Tuning an antibody Fv against an L7Ae-family ribosomal protein

The target, a ribosomal protein L7Ae/L30e/S12e/Gadd45 domain-containing protein from a Clostridiales bacterium: MNDQKVKGMIGLAVRARQAAAGSDACRILIRSGECGVLLIDSGTADNTRKKAEEMCERTGTPRRILPEGLIEAATGKSNMILGIRKGSFAEQILKESMNEE

The starting antibody Fv: VH: DVQLQESGPSLVKPSQTLSLTCSVTGDSISNDAWSWIRKFPGNRLEYMGYVGDDGDTNYNPSLKSRISITRDTSKNQYYLDLNSVTTEDTATYYCANFGLDYWGQGTLVTVSA VL: DIVLTQSPATLSVTPGNSVSLSCRASQSIGSNLHWYQQKSHESPRLLIKYASTLASGIPSRFSGSGSGTDFTLSINSVETEDFGMYFCQQAYSMLLTFGGGTKLEIK

This is the structural model for those sequences.
């Protein structure tokens, strides 16, 4: 994964209003069927992460576990979970955040 | 507050390069991605492309061979270069942030012999 | 490219009457459709985000609806300050596109 590229893409998504930050906003986005990927900070508490993963599995929503602090660096917010709306922002983030070396 | 202002020539001859500057005040251009948009005489808007906070660019494919968007963080400015212009490039040109929340006032550029 | 087709091209209205403006996308874009107003001698201003959410400071006489491919901007009781151009814009794709615009003019 190219951390700088992923950070840049998340930043663009936020600025284009394509991101929902925090557990409640992400749940709403996933429930609406408009979530293209759920991003989870690797430092997220186990209960929170498991609930997020369960929600993704139930709905078929793609998810990515990101390096600690990457979401905060990209958004300027302390949220540990970020949902990205379906579309090319989410598709590009999925592509760039694959665990490929 | 963030303010954007376009500057450059109002008249350009066919086959030349149209060059515009956007001056940004109230924030560092390093903190956002920055766009160029143009409005044709018939009121149609065209998104031209952007330069990112890391310097990467993305251009409208219809302009890709002719367009360049660059920036100078020391001057807090970013630029549009559009090569090989024709009369069809006559438009009002706007700079804006990537989210299209802040727009410049627009500058009319006429391409005419 | 995602093509946005706006109709009508021009809409003449007497102040006090209500109008609706149409935007149709060439593919489903969910609710990822935004509306801008551009008055004479002004820059575009965001009116509606995500098809139906009013932007900050926008009067409640403006409303938006739709999802997928068909979207509507409605203005209840048009005021004289509302005349100008209205554009839809999508951000489903990073190649942002605008509709062709609807001109709202006094009848």
């Amino acid at each position: 994964m190219n951390d700088q590229k992923v950070k840049g893409m998340i930043g663009l998504a936020v600025r284009a209003r394509q991101a929902a930050a925090g557990s409640d906003a992400c749940r709403i986005l996933i429930r609406s069927g408009e979530c293209g990927v759920l991003l989870i900070d690797s430092g997220t508490a186990d209960n929170t992460r498991k609930k997020a993963e369960e929600m993704c599995e139930r709905t078929g929503t793609p998810r990515r576990i990101l390096p600690e602090g990457l979401i905060e660096a990209a958004t300027g917010k302390s949220n540990m979970i970020l949902g990205i709306r379906k579309g090319s922002f989410a598709e590009q983030i999925l592509k760039e955040s694959m665990n490929e070396e | 507050d963030v303010q954007l202002q376009e500057s450059g020539p109002s008249l350009v001859k066919p086959s030349q390069t149209l060059s515009l500057t956007c001056s940004v005040t109230g924030d560092s251009i390093s903190n956002d991605a920055w766009s160029w948009i143009r409005k044709f005489p018939g009121n149609r808007l065209e998104y031209m492309g952007y330069v990112g906070d890391d310097g990467d660019t993305n251009y409208n494919p219809s302009l890709k061979s002719r367009i360049s968007i660059t920036r100078d963080t020391s001057k807090n400015q970013y630029y549009l270069d559009l090569n090989s212009v024709t009369t069809e490039d006559t438009a009002t040109y706007y700079c804006a942030n990537f989210g299209l929340d802040y727009w410049g006032q627009g500058t009319l550029v006429t391409v005419s012999a | 490219d995602i093509v946005l087709t706006q109709s009508p091209a021009t809409l003449s209205v007497t102040p006090g009457n209500s109008v609706s403006l149409s935007c149709r996308a060439s593919q489903s874009i969910g609710s990822n459709l935004h509306w801008y107003q551009q008055k004479s001698h002004e820059s575009p201003r965001l009116l509606i985000k995500y098809a139906s959410t009013l932007a900050s400071g926008i009067p409640s006489r403006f409303s938006g609806s739709g999802s997928g491919t068909d979207f509507t901007l409605s203005i209840n009781s048009v005021e004289t300050e509302d005349f100008g151009m209205y554009f839809c814009q999508q951000a489903y794709s990073m190649l942002l596109t605008f509709g062709g615009g609807t001109k709202l003019e006094i009848k």

Binder residues are marked heavy or light, and numbering runs sequentially along each chain shown. Every structure and outcome here is a computational prediction, and none comes from an assay.

The site combines helices and loops. The starting heavy chain meets target L12, R15, A16 and F89 on the helices, along with R17 in a loop. The light chain reaches target M9, R17, Q18, E34 and much of the stretch from R85 to Q92. Each mutant is made from the working design, the best so far, and compared with it.

1. Problem: Would heavy F98R/light Y92W make the binder better? Solution: Probably not; it looks far worse, and no reliable complex is predicted. Heavy F98, in CDR-H3, rests on target L12, R15, A16 and F89, while light Y92, in CDR-L3, covers target K86 and G87. Arginine would bring positive charge into a largely nonpolar patch beside target R15, and tryptophan needs more room than tyrosine. Either could be responsible.

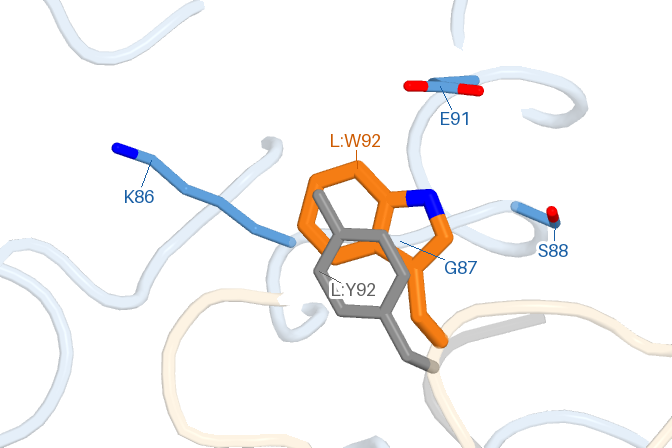
Light Y92W near target K86, G87, S88 and E91, with the old side chain gray, the new one orange and target residues blue. These views use one predicted model apiece and draw its polar contacts as dashes; only those that persist from model to model count as bonds in the text.

2. Problem: Relative to the working design, would heavy N58G/G99A be expected to raise or lower binding? Solution: Neither; predicted binding stays about the same. Heavy position 58 has no lasting target contact in either form. Heavy A99 leans on target R17, replacing glycine's backbone hydrogen bond to it. Elsewhere, the salt bridge from heavy D32 to target R15 disappears and light M94 loses some packing, with no evident net cost. The starting design stays.

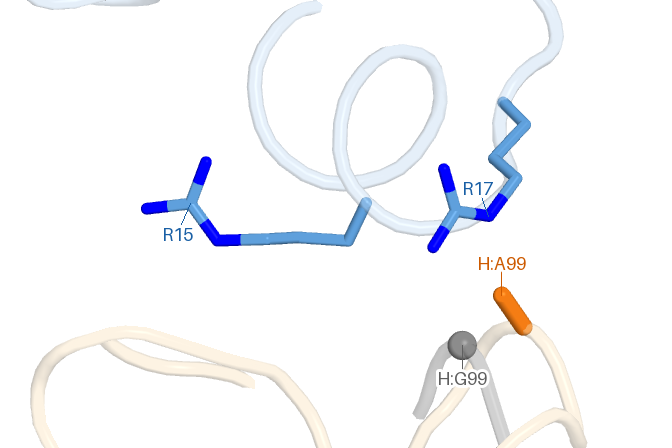
Heavy G99A beside target R15 and R17.

3. Problem: Does light S31A/N32Q sacrifice predicted binding strength? Solution: Yes, it does. In CDR-L1, light S31 hydrogen bonds to target E34 and R85, which alanine, lacking a hydroxyl, cannot do. The longer light Q32 keeps the bond to target Q18 and also reaches R85 and the K86 backbone. Those additions may not repay the loss of serine, though the substitutions are not tested apart.

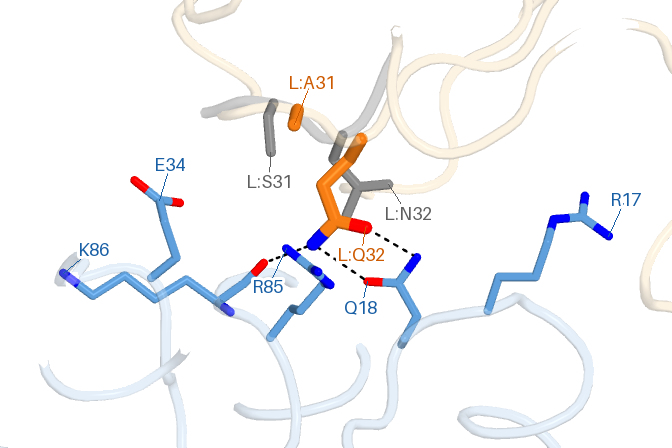
Light S31A/N32Q among target R17, Q18, E34, R85 and K86.

4. Problem: Would heavy F98I/light G30Y improve the binder? Solution: Probably, yes. Heavy I98 gives up target F89 but keeps a nonpolar side chain against L12, R15 and A16. Light G30 only grazes target E34, whereas tyrosine lies against both E34 and K86. This new surface is a plausible source of the gain, although isoleucine may also help. Both substitutions enter the working design, despite the loss of the heavy D32 salt bridge.

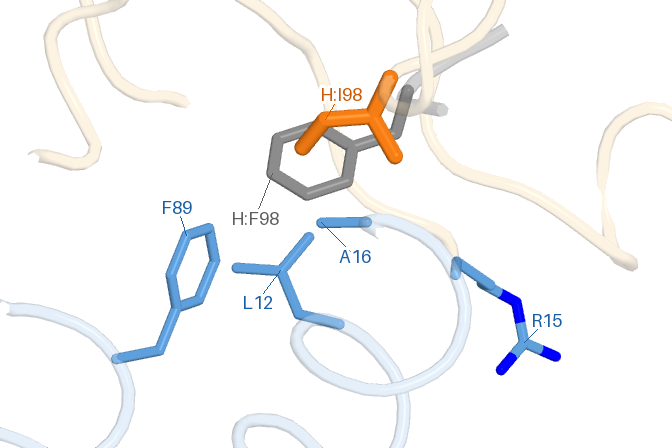
Heavy F98I with target L12, R15, A16 and F89.

5. Problem: Is heavy Y50F/light Y30H/light N32W predicted to raise or lower binding? Solution: Lower it sharply, most likely, and the complex cannot be modelled with confidence. The mutant removes a hydroxyl from the ring that touches target L12, shrinks the ring against target E34 and K86, and replaces the small amide bonded to target Q18 with a bulky indole. Crowding at light 32 is a reasonable suspicion, but there are no dependable contacts to check it against.

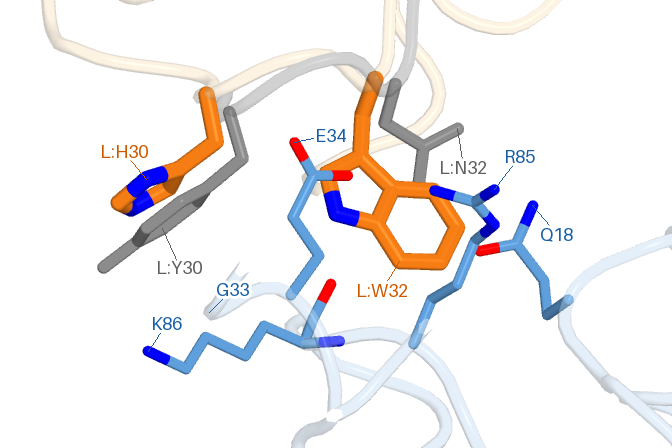
Light Y30H/N32W, overlaid on the earlier design's pose, near target Q18, E34, R85 and K86.

6. Problem: Does light Y92E cost binding strength in the model? Solution: Yes, a great deal. Glutamate keeps the backbone hydrogen bonding to target S88 and still touches G87, but it loses the packing on K86 and puts a negative charge near target E91. Lost ring surface and charge repulsion probably both count. Because this substitution stands alone, it shows that the side chain matters even when the backbone bond survives.

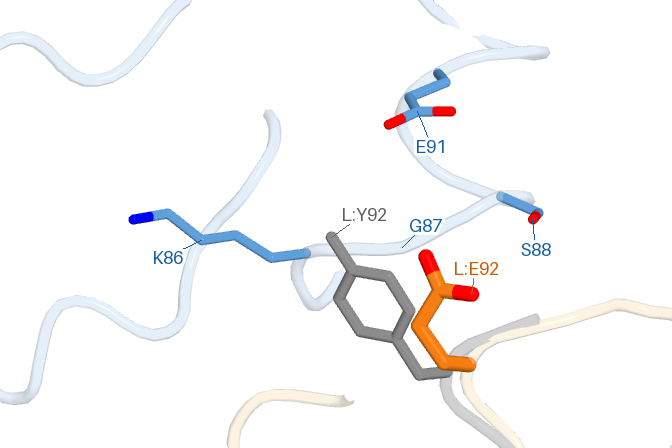
Light Y92E beside target K86, G87, S88 and E91.

7. Problem: Would light S31F/Y92T make a better binder? Solution: Probably not; it looks worse. Light F31 touches target E34 but cannot reproduce serine's hydrogen bonds to E34 and R85. Light T92 holds the backbone bond to target S88, yet seems too short to cover K86 and G87. Light Y30 also slips off target E34, so the cost could come from several places.

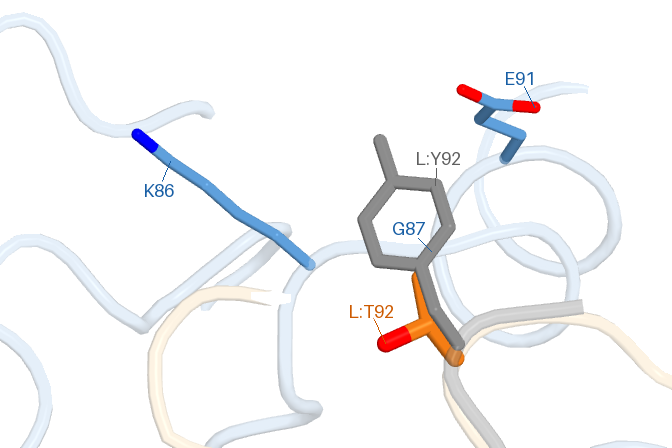
Light Y92T near target K86, G87 and E91.

8. Problem: Is light Y92N/M94A expected to raise or lower binding? Solution: Lower it, most likely by a wide margin. Light N92 adds hydrogen bonding to target S88 but leaves K86 and G87. Light M94 lies across target S88, F89 and Q92, of which alanine reaches only F89. Neighbouring contacts rearrange, with both gains and losses. New polar bonds apparently do not make up for shortening these CDR-L3 side chains.

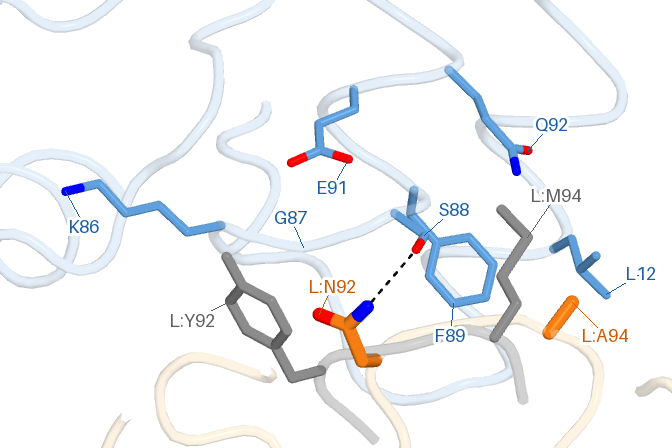
Light Y92N/M94A with target K86, G87, S88, F89, E91 and Q92.

9. Problem: Does light A91N sacrifice computed binding strength? Solution: No, predicted strength improves. Alanine in this CDR-L3 position only brushes target Q18 and F89. Asparagine hydrogen bonds to target Q18 and the backbone of A16, suggesting that a small amide satisfies polar groups that alanine leaves unused. Light S31 loses its bond to target R85, but light A91N comes out ahead and is carried forward.

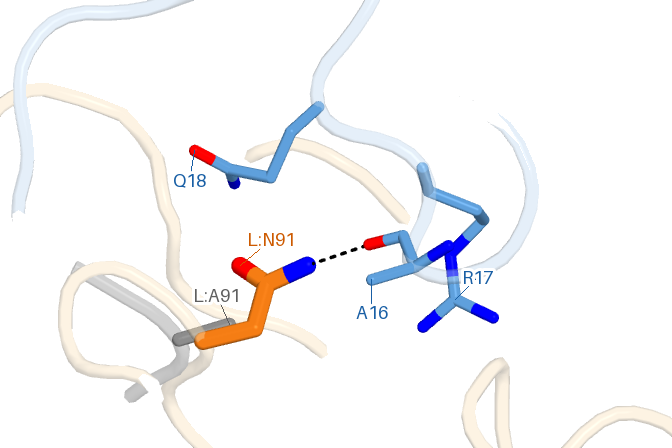
Light A91N next to target A16, R17 and Q18.

10. Problem: Would light N91T/Y92H make the binder better? Solution: Probably not; the prediction is worse. Light T91 keeps the bonds to target Q18 but misses the A16 backbone. Light H92 still covers target K86 and G87, and adds a bond to the K86 backbone. The missing bond to target A16 may explain the decline, though the smaller ring could also contribute.

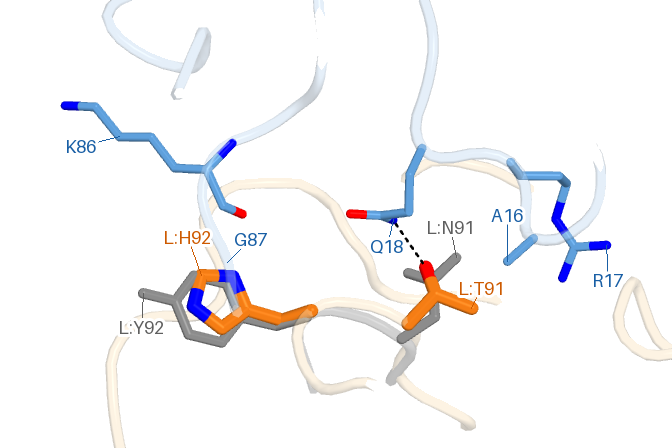
Light N91T/Y92H with target A16, R17, Q18, K86 and G87.

11. Problem: Would heavy G99E/light N32R/light Y92N be expected to raise or lower binding? Solution: Lower it greatly, most likely, with no trustworthy pose emerging. Heavy G99, whose backbone bonds to target R17, gains a long acidic side chain. Light N32, a partner of target Q18, becomes a large cation near target R85 and K86, and light 92 loses its ring. Crowding, repulsion and lost packing are all possible causes.

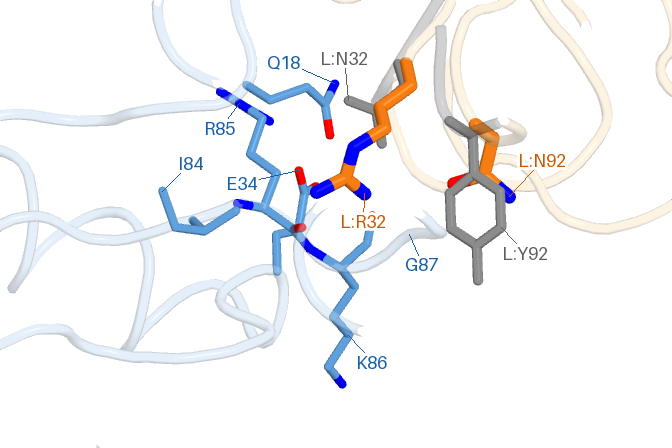
Light N32R/Y92N, overlaid on the earlier design's pose, near target Q18, E34, R85, K86 and G87.

12. Problem: Does heavy Y50S give up predicted binding strength? Solution: No, computed strength is about preserved. Serine in CDR-H2 no longer reaches target L12, while light S31 regains its bond to target R85. Either these changes offset each other or the tyrosine contributes little. With no gain, the working design keeps heavy Y50.

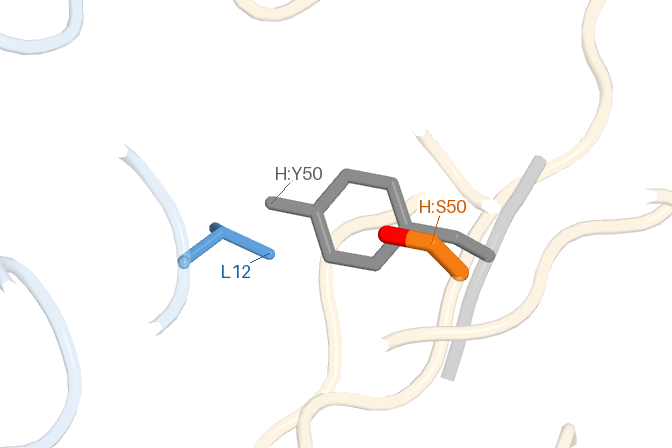
Heavy Y50S near target L12.

13. Problem: Would heavy Y50M improve the binder? Solution: Probably not; it looks unchanged. Flexible, nonpolar methionine maintains the contact with target L12, and the bond from light S31 to target R85 again returns. Serine, methionine and tyrosine fare alike, so merely touching target L12 from here seems to earn little. The working design stands.

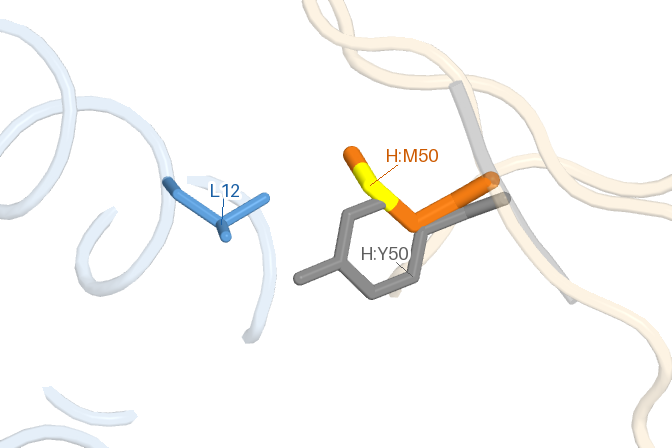
Heavy Y50M near target L12.

14. Problem: Is light S31N/M94F predicted to raise or lower binding? Solution: Lower it, most likely. Light N31 hydrogen bonds to target E34 and R85, and light F94 keeps methionine's partners while adding target M9. The only contact lost is between light Y30 and target E34. The contacts do not readily explain the decline.

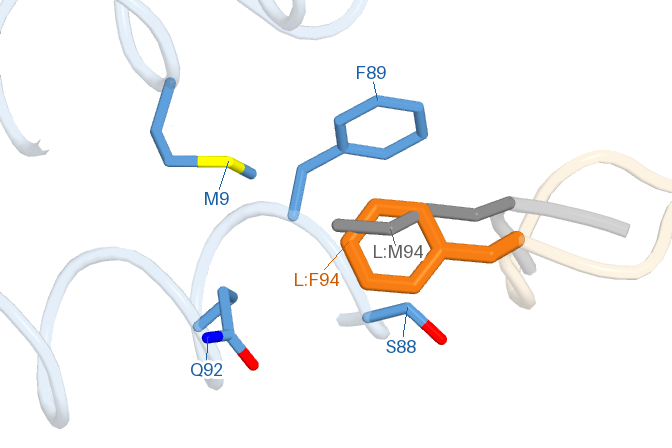
Light M94F among target M9, S88, F89 and Q92.

15. Problem: Does heavy Y50W/N58G sacrifice modelled binding strength? Solution: No, it is predicted to improve. Heavy W50 rests on target L12, and heavy 58 remains out of steady contact. Light M94 regains target M9, and light S31 bonds to target R85. The broad indole may fit better than smaller side chains, perhaps with glycine making room, but neither substitution is tested alone. Both join the working design.

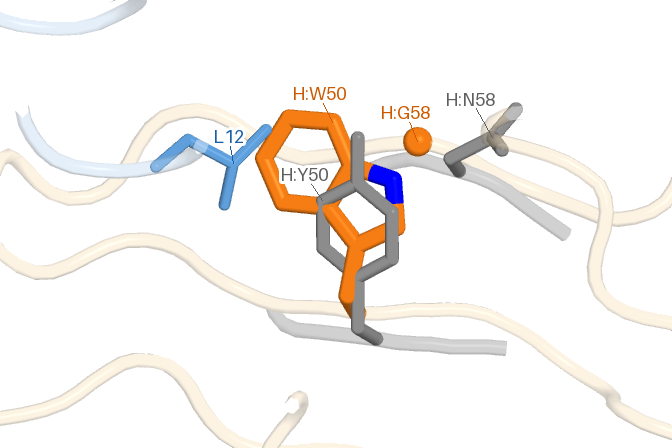
Heavy Y50W/N58G near target L12.

16. Problem: Would heavy D53V/G99A/D101E make the binder better? Solution: Probably, yes. Heavy V53 trades a salt bridge with target R15 for packing against it, and neighbouring heavy D54 gains a salt bridge to target K7. Heavy A99 only skims target R15, A16 and R17, while heavy E101 preserves the salt bridge to R17. Nonpolar contact and the new charge pair may both help, but the credit cannot be divided. All three substitutions are kept.

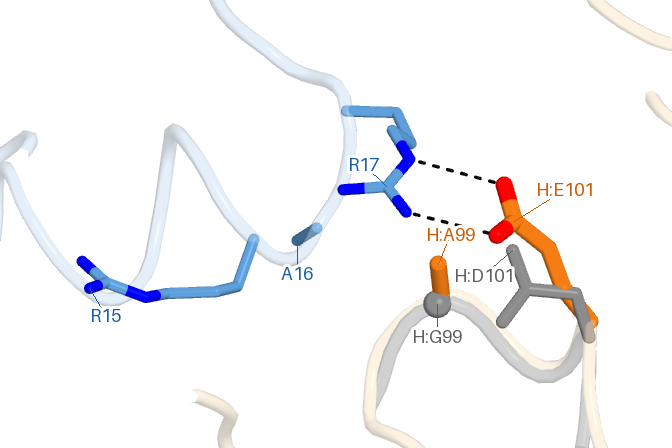
Heavy G99A/D101E beside target R15, A16 and R17.

17. Problem: Would heavy N31L/E101I be expected to raise or lower binding? Solution: Lower it, most likely. Heavy 31, in CDR-H1, bonds to target R15 through its backbone, and leucine preserves this. Heavy I101 touches target R17 but cannot pair with its charge. The lost salt bridge is the likelier cause, though an exposed leucine may add to the cost.

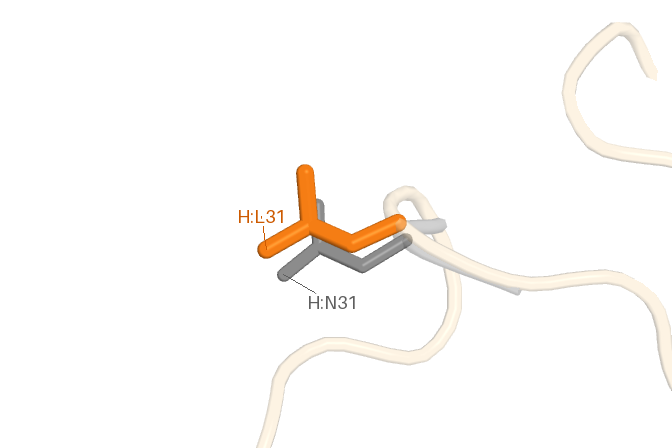
Heavy N31L, with no target residue close enough to be drawn.

The best design overall is mutant 16, carrying heavy Y50W/D53V/N58G/F98I/G99A/D101E and light G30Y/A91N. It is predicted to bind far better than the start, with a confidently modelled interface.

Its sequence: VH: DVQLQESGPSLVKPSQTLSLTCSVTGDSISNDAWSWIRKFPGNRLEYMGWVGVDGDTGYNPSLKSRISITRDTSKNQYYLDLNSVTTEDTATYYCANIALEYWGQGTLVTVSA VL: DIVLTQSPATLSVTPGNSVSLSCRASQSIYSNLHWYQQKSHESPRLLIKYASTLASGIPSRFSGSGSGTDFTLSINSVETEDFGMYFCQQNYSMLLTFGGGTKLEIK

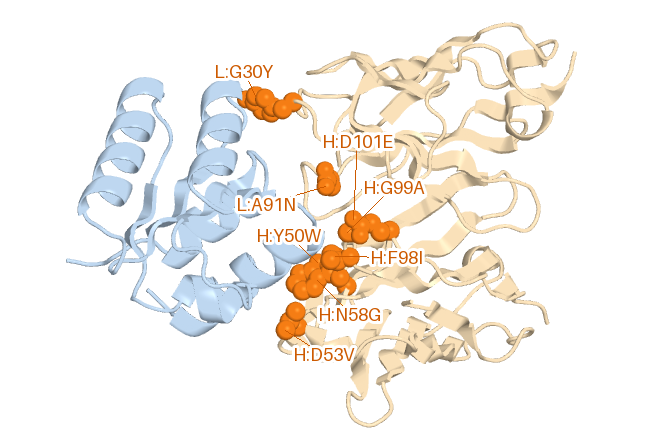
The whole final complex, with the target pale blue, the binder pale orange and side chains that differ from the start shown as orange spheres.

On the heavy chain, the predictions favor nonpolar side chains against target L12, R15 and A16: isoleucine at 98, valine at 53 and tryptophan at 50, paired with glycine at 58. Each arrives with other substitutions, so its individual worth is uncertain. Acidic residues at heavy 101 and 54 complement target R17 and K7.

On the light chain, they favor tyrosine at 92 over target K86 and G87, tyrosine at 30 against target E34 and K86, and methionine at 94 across target M9, S88, F89 and Q92. Small polar side chains suit the space between: serine at 31 for target E34 and R85, and asparagine at 91 near target A16 and Q18. Light Y50, never varied, lies against target R17 and R85.

The predictions argue most directly against an acid at light 92, near target E91. With less certainty, they discourage other replacements of that tyrosine, larger side chains at light 31 or 32, arginine at heavy 98 and removal of the charge at heavy 101.